# A minibinder against an arsenate reductase family protein

The surface covered by this 86-residue minibinder centred on one helix of an arsenate reductase family protein from Pareuzebyella sediminis, and extended to the preceding loop and a neighbouring strand.

Target sequence: MPEIATSEWEIVLFYNPNHPGSQKTLAYAMGEGLPLRDVDIIKNQFTGTQLEELAGRLGLPIDGLVNKEHPHYDKHYANADFDDEGWIKIMRKNPVLIKEPIAIRGHKAIIVNTPSDLSRL

Starting binder sequence: MKKKIKLTKKDDLLIKLIFKYIKEFFKYAKKNGKDVSDDDFKFAVYFYLYFSEKYDYDDYDDELKKILSEVFRLMAYFYQRRKRER

The two are predicted to dock like this:
Amino acid sequence: MPEIATSEWEIVLFYNPNHPGSQKTLAYAMGEGLPLRDVDIIKNQFTGTQLEELAGRLGLPIDGLVNKEHPHYDKHYANADFDDEGWIKIMRKNPVLIKEPIAIRGHKAIIVNTPSDLSRL
Amino acid sequence: MKKKIKLTKKDDLLIKLIFKYIKEFFKYAKKNGKDVSDDDFKFAVYFYLYFSEKYDYDDYDDELKKILSEVFRLMAYFYQRRKRER
């Protein structure tokens, strides 16, 4: 059973409302009238199993979900060499380090670099 | 390619006022179980899109950033509500 509920009928958008990329992506989706279910990743902590599923859907290793260019990462975890469990712990403790926004529709998952990337779903 | 312009103090104050008003209006509507019209919702969305194209996020002060994050949580709430009710 998947830990992240998805369907062909809507885009599930994992976002940070404090982040301008997420703000732009949400505003784009709302302006286009896209069928969207938003999930605030700061208020709704991912489980470890959800992070594993998310990485799998994106075709990434677990640490591929980490924004290693984030100042908090650079400040606290530079030169990090963790196993998968360690990366999960870091992301659960520091959700701002999770790459976002992430959009899923049906079987397709992407990391959104520009709002129009949503058109690929 | 597109050039961002400098956020002047006068523009900053005006933009804060507009988003603060949007925030309080949406908060009132949510608290009282009331809807937000399509026109009012679209204004908030398109004003943000216009504003975000003109100004660099790094020029926003902490107050504006906080107001925007609160506005986006409220917009997300009303977007989901409108989908369910329609």
């Amino acid at each position: 059973m998947p830990e992240i509920a998805t369907s062909e009928w809507e885009i599930v958008l994992f976002y940070n409302p404090n982040h301008p990329g997420s703000q732009k992506t949400l505003a784009y989706a709302m302006g286009e009238g896209l069928p969207l279910r938003d999930v605030d990743i700061i208020k709704n902590q991912f489980t470890g199993t959800q992070l594993e599923e998310l990485a799998g859907r994106l075709g990434l290793p677990i640490d591929g979900l980490v924004n290693k260019e984030h100042p908090h990462y650079d400040k606290h975890y530079a030169n990090a060499d963790f196993d998968d469990e360690g990366w999960i712990k870091i992301m659960r403790k520091n959700p701002v380090l999770i790459k976002e926004p992430i959009a899923i529709r049906g079987h397709k998952a992407i990391i959104v670099n520009t709002p129009s990337d949503l058109s690929r779903l | 390619m597109k050039k961002k312009i400098k956020l002047t103090k006068k523009d900053d104050l005006l933009i804060k006022l507009i988003f603060k008003y949007i925030k309080e209006f949406f908060k009132y509507a949510k608290k009282n179980g009331k809807d937000v019209s399509d026109d009012d919702f679209k204004f908030a969305v398109y004003f943000y899109l216009y504003f975000s194209e003109k100004y660099d996020y790094d020029d926003y002060d902490d107050e504006l950033k906080k107001i925007l994050s609160e506005v986006f949580r409220l917009m997300a709430y009303f977007y989901q509500r409108r989908k369910r009710e329609r």

The target helix presented P20, Q23, K24, L26, A27, M30 and G31 to the binder's second and third helices. The target loop added P17 and N18, and the strand L36 and D38. All structures and outcomes described here were computed rather than measured. Each variant was made from, and compared with, the best design so far, called the current lead.

## R73A

With R73A installed, the binder was predicted to be far inferior. On binder helix 3, R73 had formed a salt bridge with target D40 and lain against P17 and the like-charged K43. Alanine kept no steady contact, which suggested that the position needed a side chain able to rest on the target.

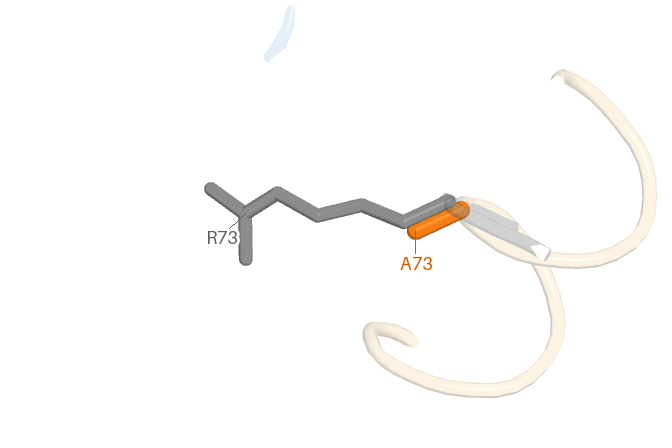
R73A, with the old binder laid onto the new pose, shows the old side chain in gray and the new in orange; target residues, blue in other close-ups, are too distant to appear. Throughout, dashed lines are the polar contacts of just the one model drawn; only those that persist from model to model count as bonds in the text.

## V45A, Y46Q and S52P

With V45A, Y46Q and S52P, the modelled hold on the target loosened greatly. In binder helix 2, V45 had covered target A27 and M30, Y46 had hydrogen-bonded to the G31 backbone, and S52 had grazed K24. The variant could not be placed reliably. Lost packing or a helix-breaking proline may have been responsible.

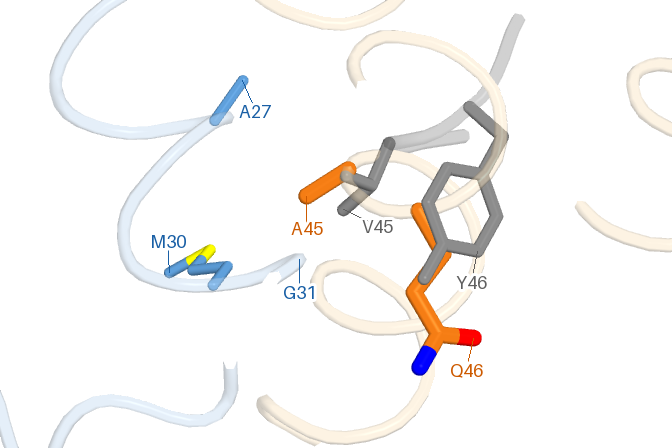
V45A and Y46Q are shown beside target A27, M30 and G31.

## S52M, R73F and A76L

With S52M, R73F and A76L, predicted affinity rose sharply. Binder S52 and A76 had only skimmed the surface, whereas M52 lay against target P20 and K24, and L76 against L26 and M30. Binder F73 kept the contact with target P17 while giving up those with D40 and K43. Added nonpolar packing probably outweighed the lost salt bridge, although no single change could be credited. This variant became the current lead.

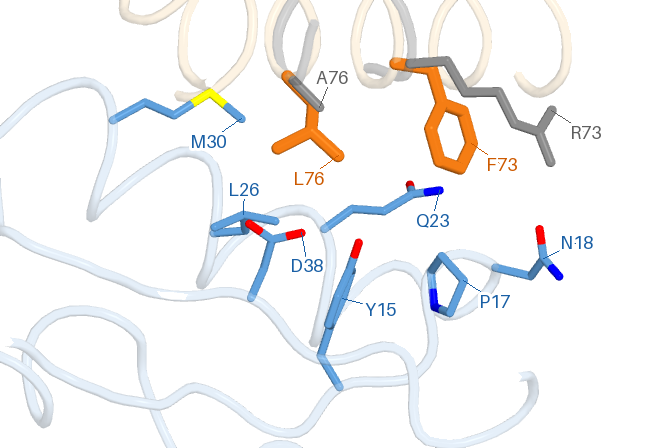
R73F and A76L are shown near target P17, L26 and M30, with the old binder laid onto the new pose.

## Y79F

Applied to the current lead, Y79F was predicted to be neutral for binding. On binder helix 3, Y79 had touched target M30 and hydrogen-bonded to the L34 backbone. Phenylalanine lost that bond but packed against both M30 and L36, so the hydroxyl appeared dispensable. The lead kept tyrosine.

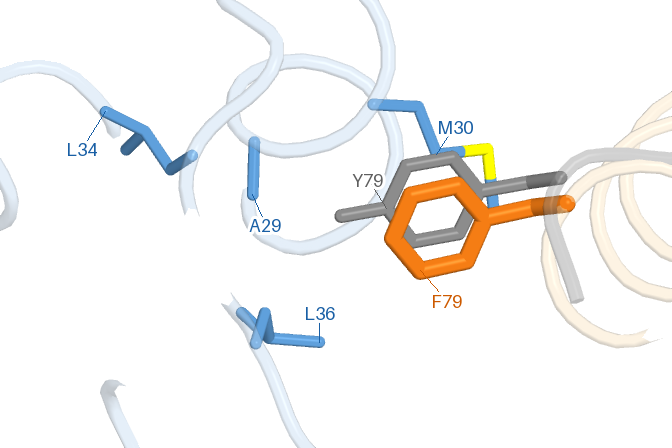
Y79F is shown with target A29, M30, L34 and L36.

## L17F

L17F gave an equivalent binder in the prediction. Neither leucine nor phenylalanine at this position in binder helix 1 made lasting contact with the target, consistent with the lack of effect. The change was not kept.

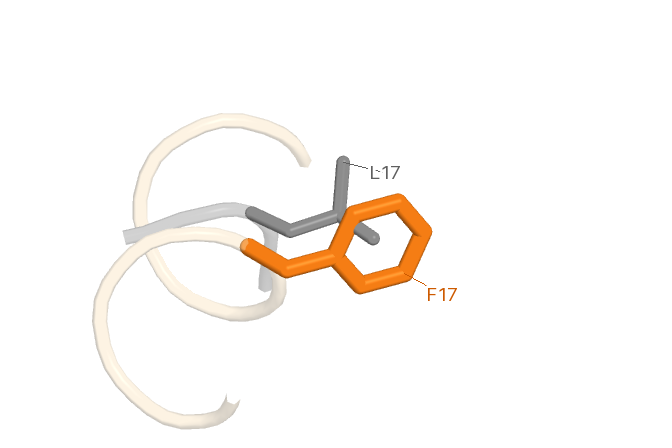
L17F is shown with no target residue near enough to draw.

## Y57H

With Y57H, the computed hold on the target weakened greatly. Y57, in a binder loop, had rested on target P20, and the variant had no dependable binding geometry. Aromatic faces pair well with proline rings, and the smaller, more polar histidine may have been a poor substitute.

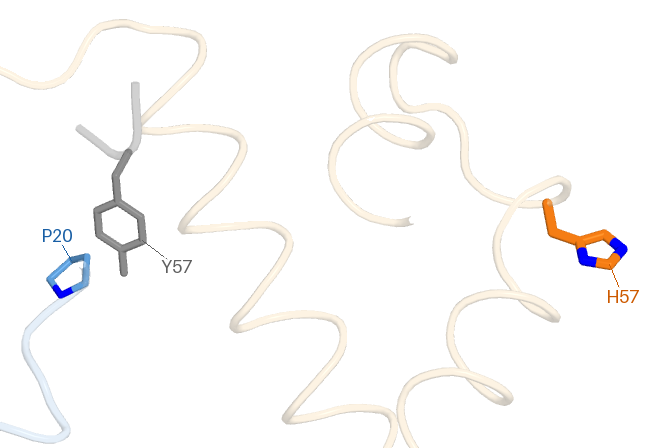
Y57H is shown beside target P20, with the variant laid onto the earlier design's pose.

## L49K, M75W and Q80R

With L49K, M75W and Q80R, predicted affinity fell steeply. Binder L49, on helix 2, had nestled among target K24, A27 and Y28. On helix 3, M75 had touched target M30 and Q80 had hydrogen-bonded to D38. No trustworthy complex emerged. A lysine beside target K24 and a bulky tryptophan at M30 were both plausible liabilities, but their effects could not be separated.

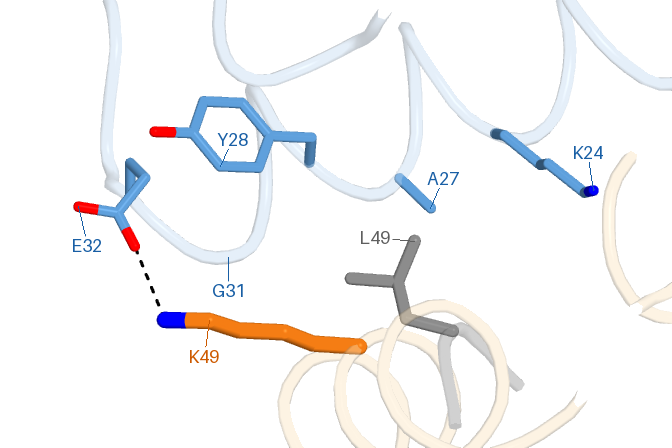
L49K is shown with target K24, A27, Y28, G31 and E32.

## L49V, F72I and Q80H

Together, L49V, F72I and Q80H were predicted to be highly detrimental to binding. In the lead, F72 on binder helix 3 lay across target Q23 and L26, while L49 met the same target helix and Q80 reached D38. The variant's placement was uncertain. Its two smaller, beta-branched residues may have packed less well or destabilized the binder's helices.

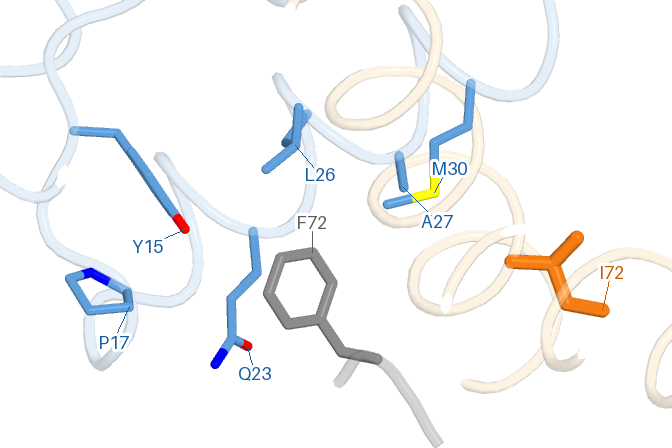
F72I is shown near target Q23, L26 and A27, with the variant laid onto the earlier design's pose.

## Y79L

With Y79L installed, the binder was expected to be much poorer. Binder Y79 had engaged target M30 and the L34 backbone, and no reliable arrangement was found with leucine. Since phenylalanine had been tolerated, the position seemed to need an aromatic ring beyond mere hydrophobicity.

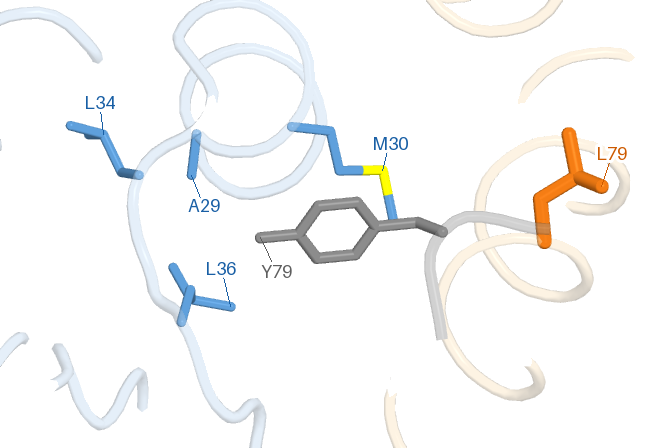
Y79L is shown with target A29, M30, L34 and L36.

## Y48Q, Y57I and L76F

With Y48Q, Y57I and L76F, the modelled grip slackened severely. Y48 on binder helix 2 had hydrogen-bonded to target Q23 and covered A27, Y57 had met target P20, and L76 had fitted against L26 and M30. The new contacts could not be established. Removing two aromatic rings, crowding position 76, or both could have accounted for the loss.

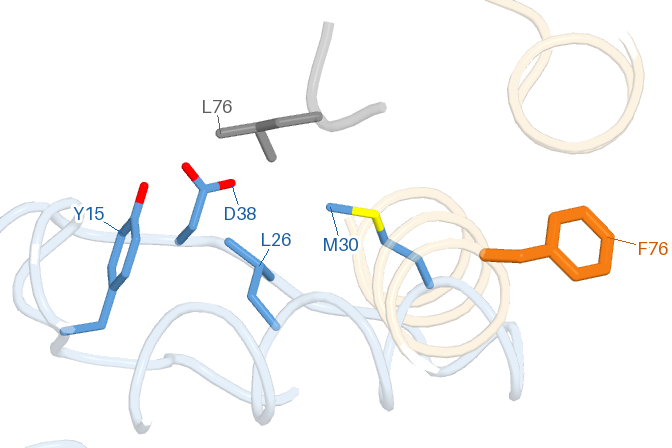
L76F is shown near target Y15, L26, M30 and D38, with the variant laid onto the earlier design's pose.

## Y48F, E53Q and F72R

With Y48F, E53Q and F72R, computed affinity dropped far below that of the lead. Binder F48 packed against target Q23 and A27 without the former hydrogen bond, and E53Q removed a salt bridge from helix 2 to target K24. Binder R72 still touched target Q23, but left L26 and bonded to the P17 backbone. Placing a charge at a nonpolar site and losing the ion pair were both possible costs.

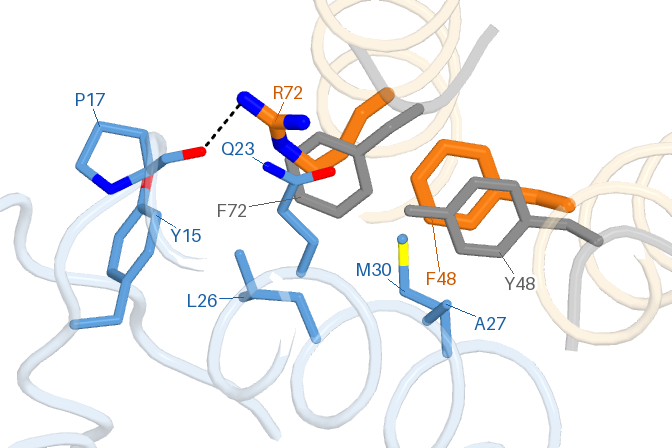
F72R and Y48F are shown with target P17, Q23, L26 and A27.

## F72Y, F73K and Y79N

The combination of F72Y, F73K and Y79N was predicted to harm binding severely. Binder Y72 retained target Q23 but lost L26, K73 let go of P17, and N79 still touched M30 without bonding to L34. The hydrogen bond from binder Q80 to target D38 also disappeared. Despite gains on helix 2, including a bond from Y46 to target E32, a more polar helix 3 apparently suited this surface poorly.

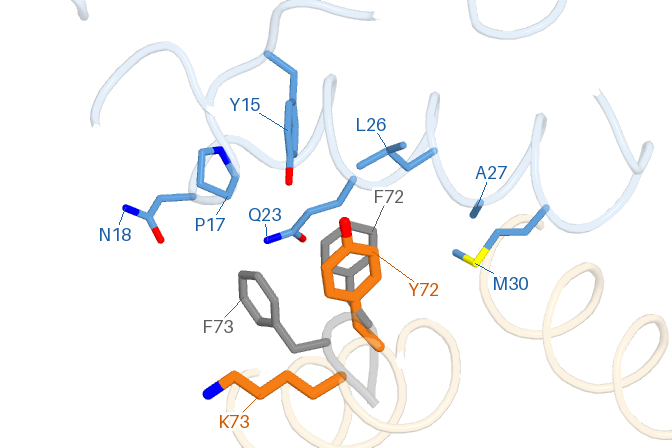
F72Y and F73K are shown with target P17, N18, Q23 and L26.

## Q80H

With Q80H installed, the binder was predicted to be superior. Like glutamine, histidine hydrogen-bonded to target D38, but it also packed against that residue, which may explain the gain. The result suggested that L49V, F72I or both had caused the earlier loss in the variant containing Q80H. The change was carried forward in the current lead.

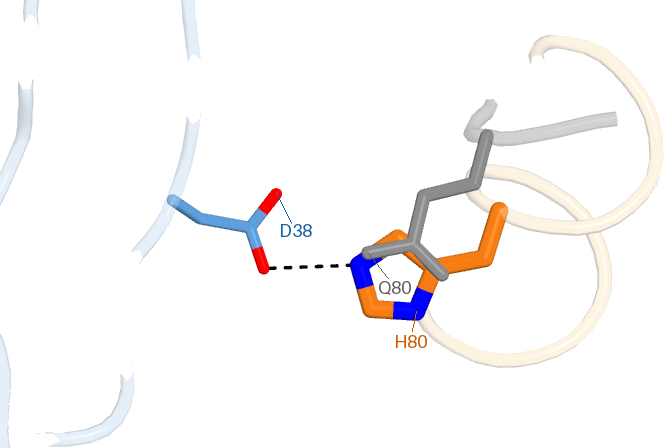
Q80H is shown beside target D38.

## Y48F, E53D and L76V

With Y48F, E53D and L76V, the predicted hold was essentially unchanged. Binder F48 exchanged its hydrogen bond to target Q23 for packing, and V76 still reached M30. Binder D53 formed a salt bridge with target K24, which E53 only brushed in this lead. Gains and losses may have cancelled, and Y48F now seemed a less likely cause of the earlier loss alongside E53Q and F72R. The lead was retained.

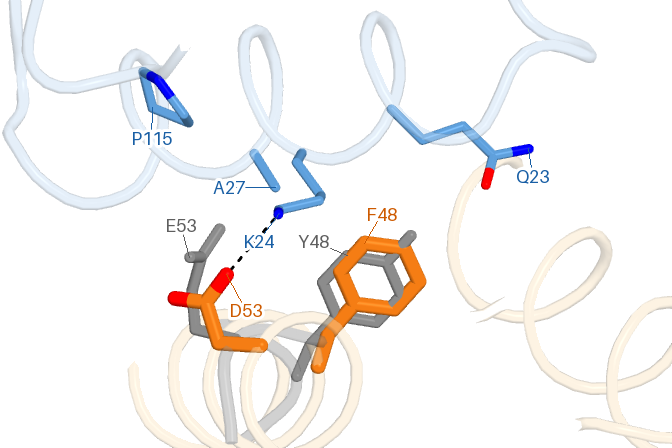
Y48F and E53D are shown with target Q23, K24, A27 and P115.

## D61S

With D61S, predicted affinity fell. Neither residue at this binder loop position had a steady target partner, so direct contacts did not explain the result. Elsewhere, binder V45 and Y46 lost contact with target M30 and G31, while binder Y48, F72 and M75 gained packing. The lead kept aspartate.

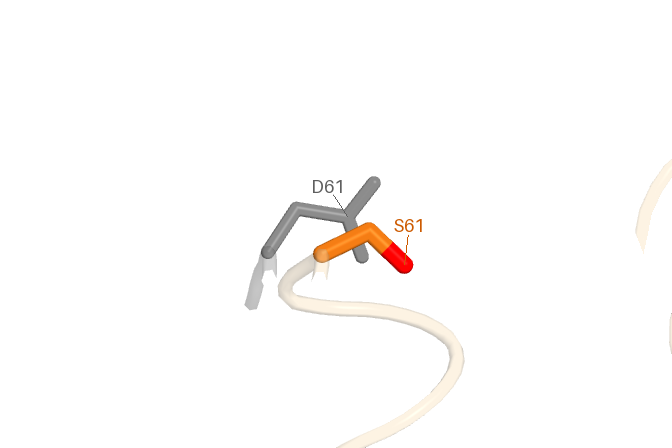
D61S is shown with no target residue close enough to appear.

## S37E, M75I and L76V

Applied together, S37E, M75I and L76V were predicted to be neutral. Binder loop position 37 stayed out of steady contact, I75 gave up a marginal touch on target M30, and V76 preserved the packing there. Binder V45 and Y46 lost the same contacts as with D61S, so that loss alone did not seem decisive. None of these changes was kept.

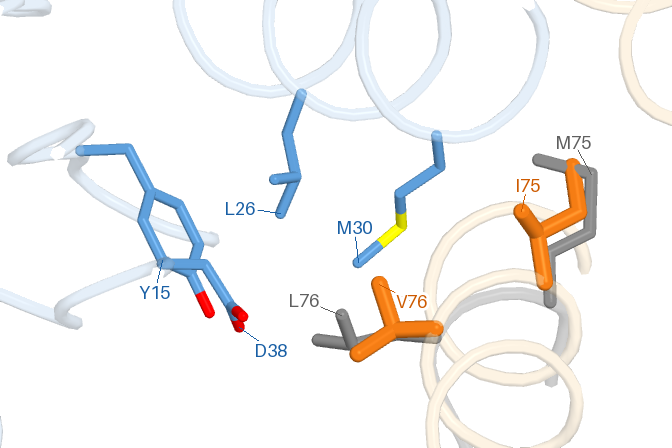
L76V and M75I are shown with target Y15, L26, M30 and D38.

## What the target wants from a binder

The best design carried S52M, R73F, A76L and Q80H. Its interface was modelled with confidence, and it was predicted to bind far better than the starting design.

Final binder sequence: MKKKIKLTKKDDLLIKLIFKYIKEFFKYAKKNGKDVSDDDFKFAVYFYLYFMEKYDYDDYDDELKKILSEVFFLMLYFYHRRKRER

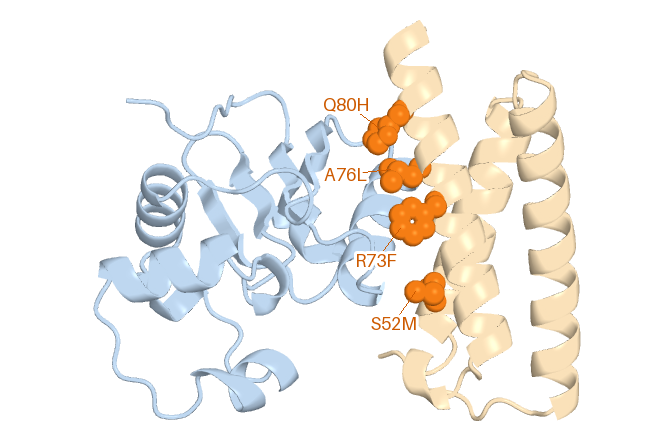
The final complex is shown with the target pale blue, the binder pale orange, and S52M, R73F, A76L and Q80H as orange spheres.

The predictions favored broad nonpolar coverage of the target helix. Binder F41, V45, L76 and Y79 surrounded target M30, binder L49 and M52 flanked target K24, and binder F72 covered target Q23 and L26. Position 79 did best with an aromatic ring, with or without a hydroxyl, while 76 accepted leucine or, alongside other changes, valine. Aromatic rings at binder 57 and 73 met target P20 and P17. Among the polar contacts, histidine at binder 80 was preferred to glutamine against target D38, whereas the hydrogen bond from binder Y48 appeared replaceable.

The predictions disfavored alanine at binder 73, histidine at 57, leucine at 79 and, for unclear reasons, serine at 61. Less directly, through combined changes, they also argued against proline in helix 2 and against charged or smaller side chains at 49 and 72.